Client: How does a small protein grip a largely helical patch of leucine, valine, methionine and alanine, bordered by both positive and negative charges? The site belongs to a polymerase nucleotidyl transferase domain-containing protein from Actinomycetes.

The target: MERDTRTPSDEMLERVLRAADYRPSLPLADFASQISALAAKRGIERVRVFGSIVRGEDHFDSDIDLLVSPRPHVDLLDLALFAEEVRVMTGFPVDVVADTSDAPRVIDAAREAVGL

The starting 65-residue minibinder: SEKSYNNLKAVFLEIADDYPKEEALSMLEWGKKNLLKYIKNPETAGISPKEIKELYKEIIAKVKQ

Folding the sequences together gives this model.
């Protein structure tokens, strides 16, 4: 989790985690079942991962990129709440993209996305 | 990975060299405990819990000499 104000202990934790190559793929794997359950609760039928995590290129400063399949009634607030819940759980920034658009970014994400 | 191991060792040695003995020991123990909280699975991590523990023991021994 990223903060506006940093303490000395926060700085030390960051140094050791960076040195150990801690990165989003690790907590994502640890919490995969819980994340799927959170998604289902919010009307999201499928959660996939794309971006640096799928390519094995993630590092400490990487985000978690999720491609989700929301039911028709799911709105932007639902997606934002889901993203925040995953952020709190994993400690990394989360970008949630719905698969309901023909935007080039969504199409490209869908091509590489892998199930959680 | 060898890179992750060497990077962590460098941070631990910096703590050992730059802080008074008792403070360094406290910081190293805290660092080890927190790393082990976050890094549990050797298959997906660049460094294993076993390697973290072994490195910690090595550096603690240097500080205590």
């Amino acid at each position: 989790m990223e903060r506006d104000t940093r303490t000395p202990s926060d700085e030390m934790l960051e140094r050791v985690l960076r040195a150990a190559d801690y990165r989003p793929s690790l907590p994502l794997a640890d919490f995969a079942s819980q994340i799927s359950a959170l998604a289902a609760k919010r009307g999201i039928e499928r959660v996939r991962v794309f971006g640096s995590i799928v390519r094995g290129e993630d590092h400490f400063d990487s985000d978690i990129d999720l491609l989700v399949s929301p039911r028709p009634h799911v709105d932007l607030l639902d997606l934002a709440l889901f993203a925040e819940e995953v952020r709190v759980m994993t400690g990394f920034p989360v970008d949630v993209v719905a698969d309901t658009s023909d935007a080039p970014r969504v199409i490209d994400a869908a091509r590489e996305a892998v199930g959680l | 990975s060898e890179k992750s191991y060497n990077n962590l060792k460098a941070v631990f040695l910096e703590i050992a060299d730059d802080y008074p003995k008792e403070e360094a020991l406290s910081m190293l123990e805290w660092g080890k405990k927190n790393l082990l909280k976050y890094i549990k699975n050797p298959e997906t991590a660049g460094i294993s819990p076993k390697e973290i523990k072994e490195l910690y023991k090595e550096i603690i021994a240097k500080v205590k000499q």

Consultant: It has to cover the nonpolar surface while accommodating those charges. Every structure and outcome here is a computational prediction, and none comes from an assay.

Client: The starting design is our baseline. Binder N7, in the first helix, rests on target A19. Following N7F, how does binding compare?

Consultant: It is predicted to be worse. This candidate has no reliable bound arrangement, so contacts cannot explain why.

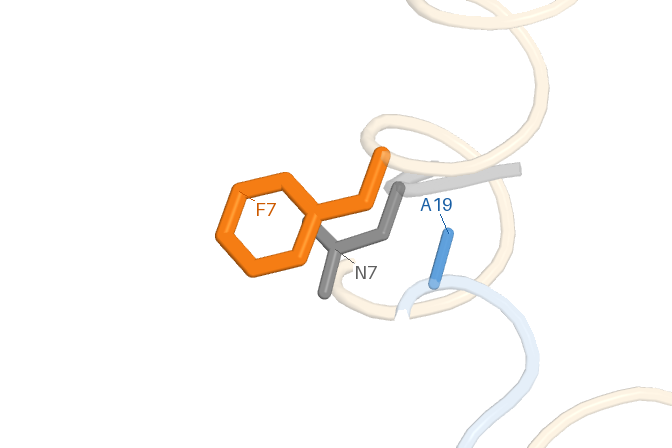
N7F beside target A19, with the old side chain gray, the new one orange and target residues blue. The close-ups each come from a single predicted structure, whose polar contacts are dashed; the discussion ignores those that don't recur across predictions.

Client: Binder N7 touches target A19, second-helix W30 touches target L13, and loop residue A45 touches target L26. True or false: N7K, W30F and A45Y together change binding very little.

Consultant: False; predicted binding deteriorates. The binder's placement is uncertain, and no single substitution can be blamed.

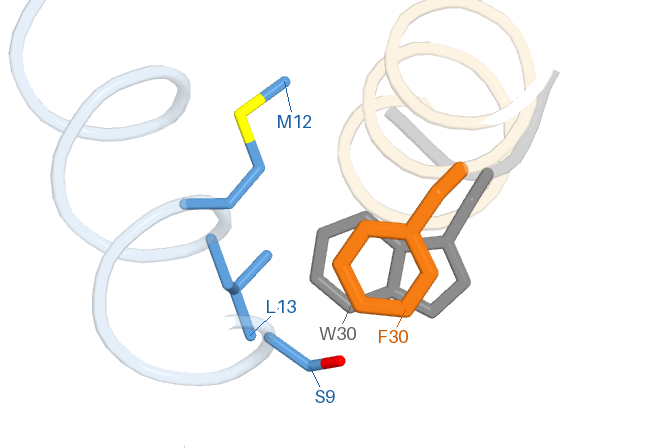
W30F with target S9, M12 and L13.

Client: Binder Y38, in the second helix, lies against target L17 and Y22. With Y38F, would the complex be more or less stable?

Consultant: Less stable, by prediction, with no dependable pose. Only the hydroxyl is removed, so a polar tip may matter here.

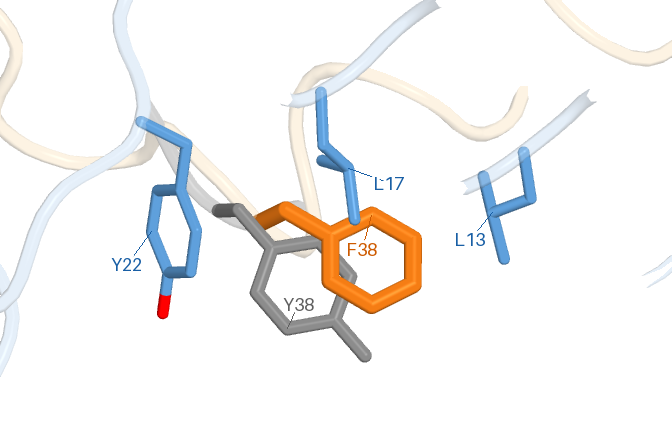
Y38F with target L13, L17 and Y22.

Client: Second-helix L35 covers target V16 and L17. How would you characterise the impact on the bound state of L35I, together with Y38R and A45Y at the positions facing target L17, Y22 and L26?

Consultant: The modelled bound state is destabilised. Its geometry is unresolved, and the three effects cannot be separated.

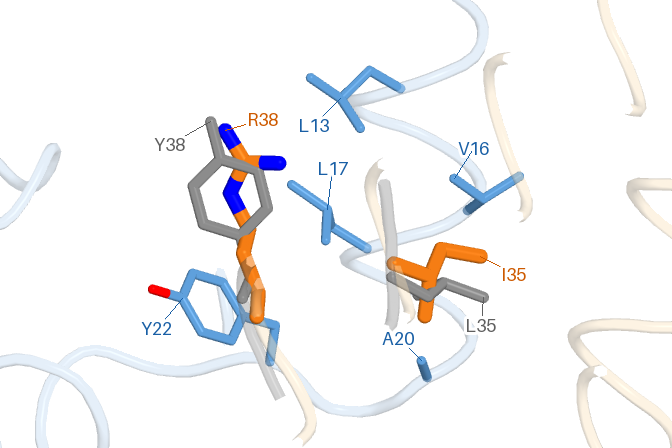
Y38R and L35I with target L13, V16, L17, A20 and Y22.

Client: First-helix L8 contacts target V16 and A19, second-helix N34 contacts target L13, and loop residue G46 grazes target A20 and R23. How does binding compare after L8F, N34I and G46K?

Consultant: It is expected to be worse than the baseline's. No trustworthy pose shows which substitution is responsible.

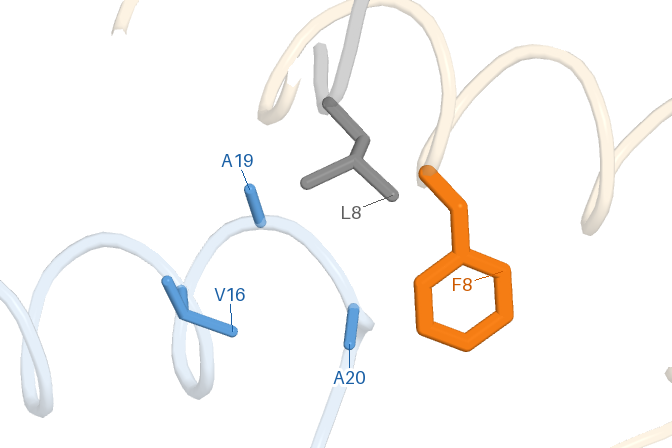
L8F with target V16, A19 and A20.

Client: True or false: L35F, replacing the leucine on target V16 and L17, changes binding very little.

Consultant: False; computed binding deteriorates. Placement is uncertain, but a rigid ring may be too bulky here.

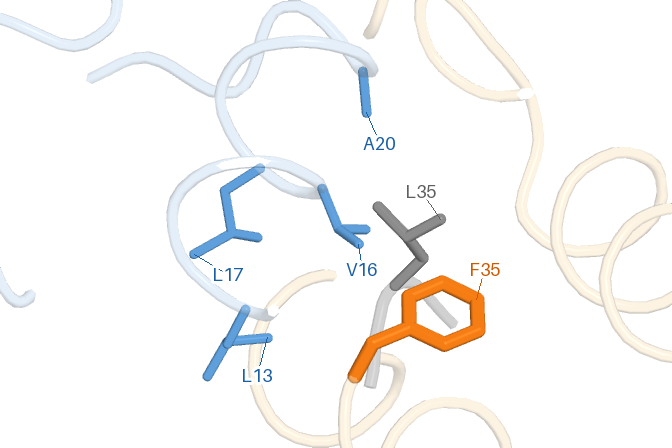
L35F with target L13, V16, L17 and A20.

Client: First-helix E14 forms a salt bridge with target R15. Would E14S, plus L35I over target V16 and L17, make the complex more or less stable?

Consultant: Less stable in the model, without a settled pose. Serine cannot keep the charge pair, although the isoleucine could also contribute.

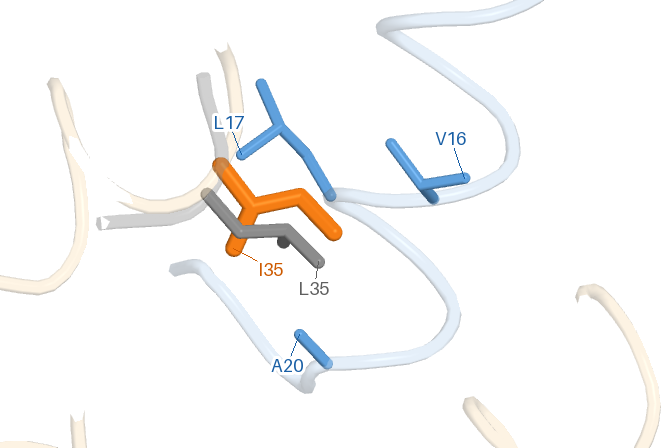
L35I with target V16, L17 and A20.

Client: What does L8Y, replacing the leucine against target V16 and A19, do to the bound state?

Consultant: It is predicted to be greatly destabilised, with no credible placement. Both candidates with a ring here fare worse, suggesting limited room.

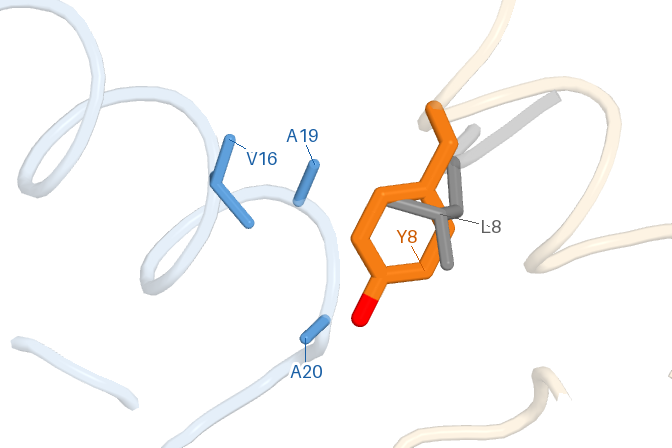
L8Y with target V16, A19 and A20.

Client: First-helix S4 only brushes target A19, A20 and D21. Following S4H, how does binding compare?

Consultant: Predicted binding is comparable, so the baseline stays. Histidine lies against target D21 and hydrogen-bonds to it, while binder M27 gains contact with target M12. The new bond may only repay the cost of displacing water.

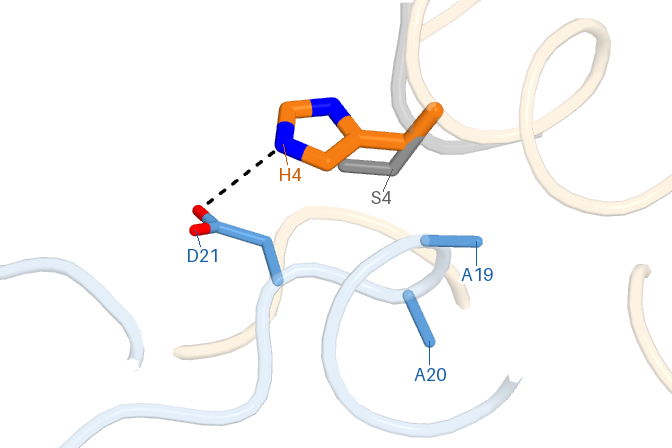
S4H with target A19, A20 and D21.

Client: Binder N34 sits on target L13, and binder G46 hardly reaches target A20 and R23. True or false: N34E with G46K changes binding very little.

Consultant: False; predicted binding improves, and this becomes the baseline. E34 keeps the L13 contact. K46 lies along target D21 and R23, forming a salt bridge with D21 despite R23's nearby positive charge, while binder A45 loses its packing on target L26. Lysine's reach may help, but neither substitution is isolated.

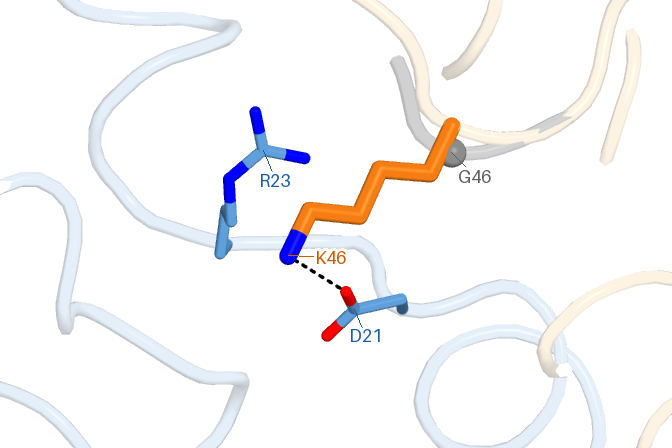
G46K with target D21 and R23.

Client: Suppose K46G removes that lysine from target D21 and R23, while L35I replaces the leucine on target V16 and L17. Is the complex more or less stable?

Consultant: Less stable, as computed. G46 makes only glancing contact, and I35 keeps V16 but loses L17, though binder I39 gains target Y22. Either loss could matter.

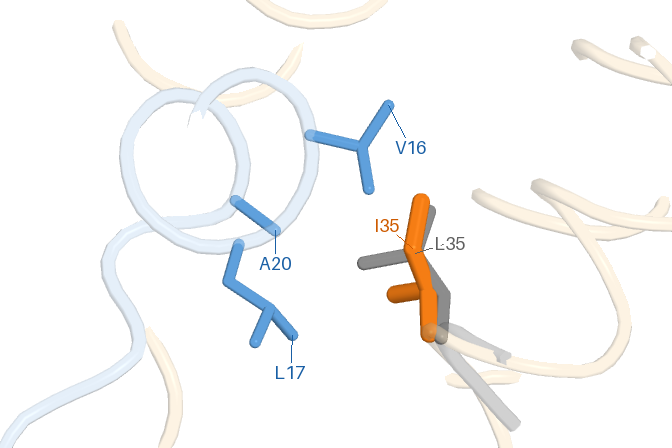
L35I with target V16, L17 and A20.

Client: Binder A45 now just skims target L26. How does A45Y alone affect the bound state?

Consultant: The predicted bound state is destabilised. Tyrosine does settle against L26, so the contacts leave the decline unexplained.

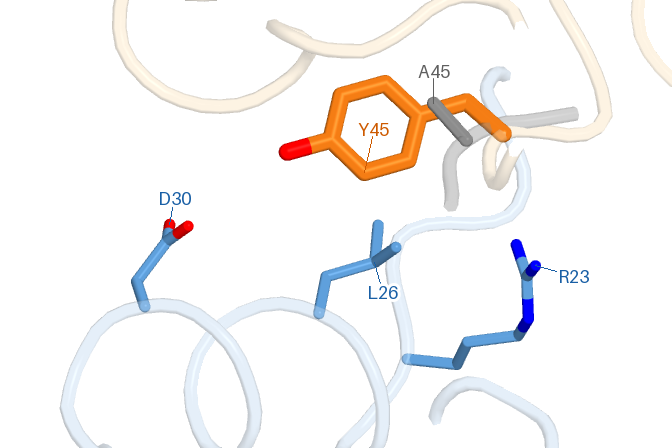
A45Y with target R23, L26 and D30.

Client: Second-helix G31 has no consistent target contact. Following G31N, how does binding compare?

Consultant: It is predicted to be better, and N31 joins the baseline. Both N31 and binder F12 now meet target V16, and binder L35 reaches target A20. Binder W30 loses target M12, and binder Y38 loses target L13. Asparagine plausibly fills a gap, and replacing glycine may also steady the helix.

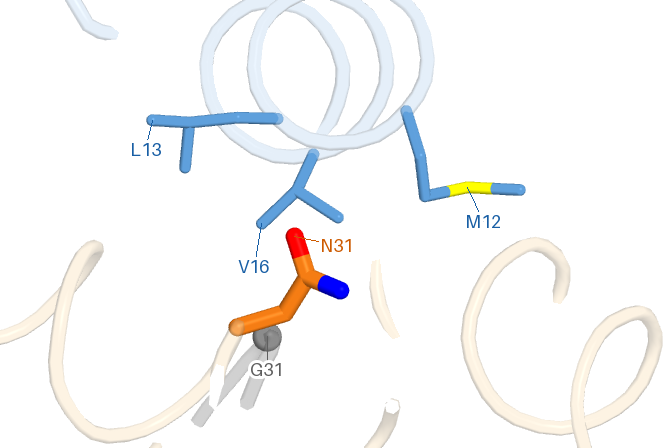
G31N with target M12, L13 and V16.

Client: Binder loop residue Y19 grazes target M12, second-helix M27 presses on it, and loop residue I47 contacts target A20. True or false: Y19D, M27S and I47M change binding very little.

Consultant: False; modelled binding deteriorates sharply, leaving no reliable pose. Losing nonpolar cover around M12 is one possible cause among these changes.

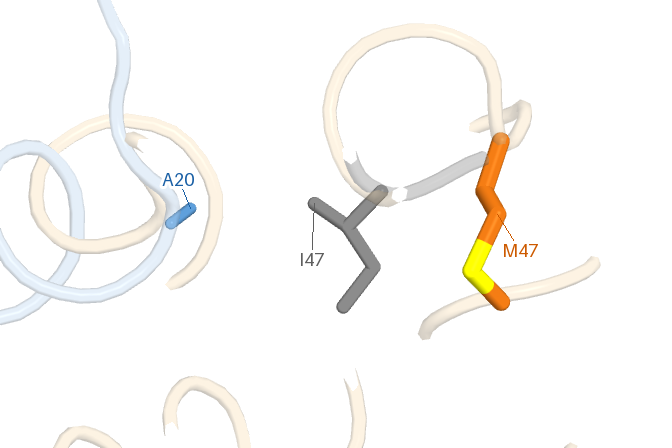
I47M near target A20, with the candidate laid onto the earlier design's pose.

Client: Binder loop residue T44 has a backbone hydrogen bond to target R23, and A45 lightly touches target R23 and L26. Would T44K with A45Y make the complex more or less stable?

Consultant: Far less stable, by prediction. K44 loses the hydrogen bond and scarcely meets R23 or L26, while Y45 rests on L26. Repulsion from R23 may compound the cost seen with A45Y alone.

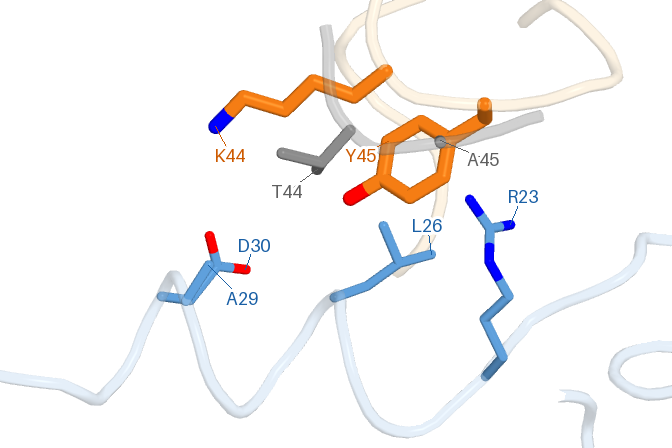
T44K and A45Y with target R23, L26, A29 and D30.

Client: Binder L35 covers target V16, L17 and A20, binder Y38 covers target L17 and Y22, and T44 has that backbone bond. What is the impact of L35I, Y38R and T44I on the bound state?

Consultant: The computed bound state is stabilised, so all three enter the baseline. I44 keeps the bond and adds target L26, R38 retains L17 and Y22, and I35 holds only V16. Binder I39 gains target Y22, while binder K46 loses its salt bridge. The added nonpolar contact may explain the gain, though no substitution earns sole credit.

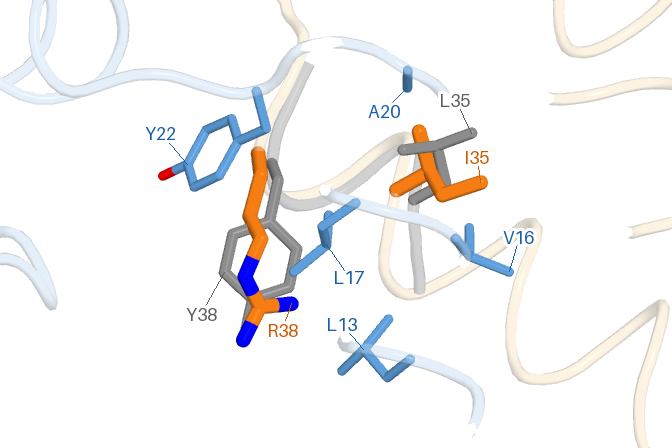
Y38R and L35I with target L13, V16, L17, A20 and Y22.

Client: In the first helix, F12 touches target V16 and D18 has no lasting target contact. Following F12L and D18G, how does binding compare?

Consultant: It is expected to be comparable, and neither is kept. L12 nearly loses V16, but binder V11 gains target R15 and V16, and binder Y19 gains target M12, perhaps compensating.

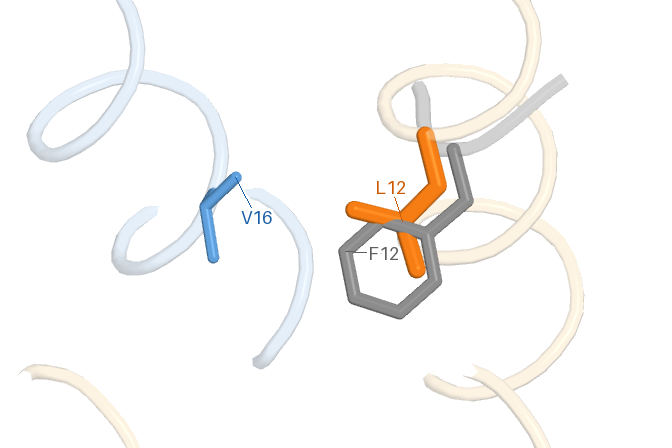
F12L with target V16.

Client: True or false: D18K, at that same unengaged position, changes binding very little.

Consultant: True, as predicted; the baseline stays. Binder I44 picks up target S25, but K18 finds no steady partner, which probably explains why reversing the charge matters little.

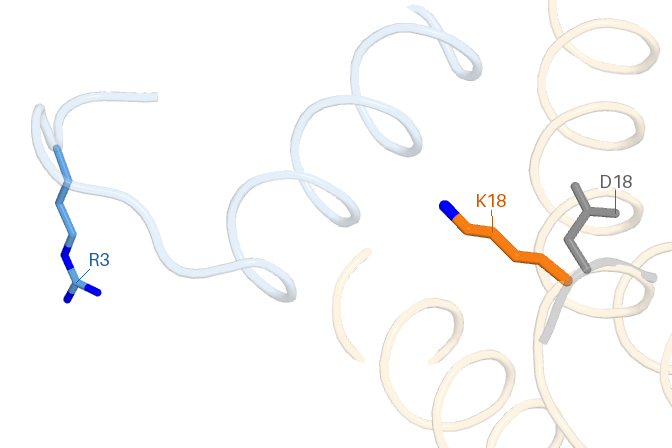
D18K with target R3.

Client: Binder E34 rests on target L13. Would E34D, with D18S away from the contacts, make the complex more or less stable?

Consultant: Less stable in the model. S18 stays unengaged and D34 hardly reaches L13. Binder L8, K40 and I44 gain target A19, D30 and S25 respectively, while binder I39 loses target Y22. Since position 18 seems tolerant, the shorter side chain at 34 is the likelier cause.

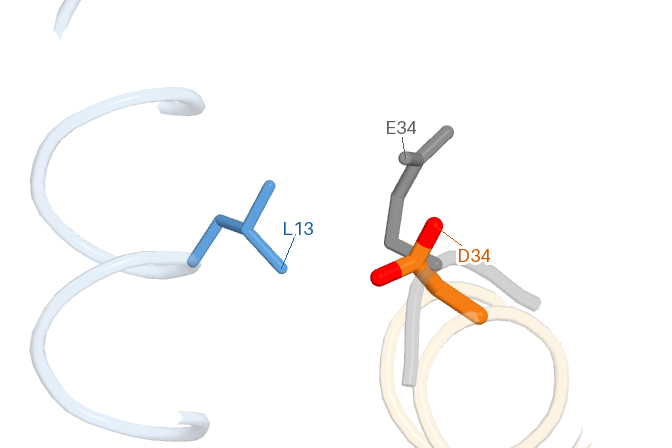
E34D with target L13.

Client: Which design is best overall?

Consultant: The one carrying G31N, N34E, L35I, Y38R, T44I and G46K. It is predicted to bind far better than the start, with a confidently modelled interface.

Its sequence: SEKSYNNLKAVFLEIADDYPKEEALSMLEWNKKEILKRIKNPEIAKISPKEIKELYKEIIAKVKQ

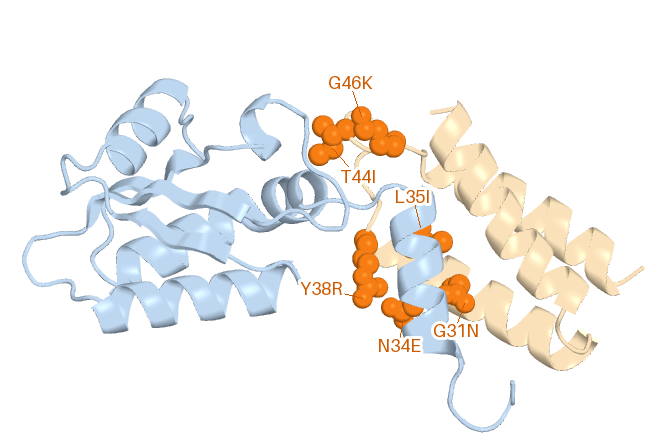
The final complex, with the target pale blue, the binder pale orange and side chains that differ from the start as orange spheres.

Client: What does this target want from a binder?

Consultant: The predictions favor close cover of target V16 by binder L8, F12, N31 and I35, with asparagine preferred over glycine at 31. Nonpolar I15 and M27 cover target M12, while W30 and a side chain with glutamate's reach at 34 meet target L13. Acidic E14 pairs with target R15.

Further along, they favor a long, polar-tipped residue at 38 against target L17 and Y22, and isoleucines at 39, 44 and 47 against target Y22, L26 and A20. Position 44 keeps its backbone bond to target R23, and K46 lies along target D21 and R23, apparently without needing a salt bridge. Several of these preferences rest on combined substitutions.

They disfavor aromatic rings at binder positions 7, 8, 35 and 45, and, less certainly, lysine at 44 or trimming the side chains around target M12. Context matters too: L35I and Y38R appear in a poorer candidate as well as the best one, so judge each substitution alongside its neighbours.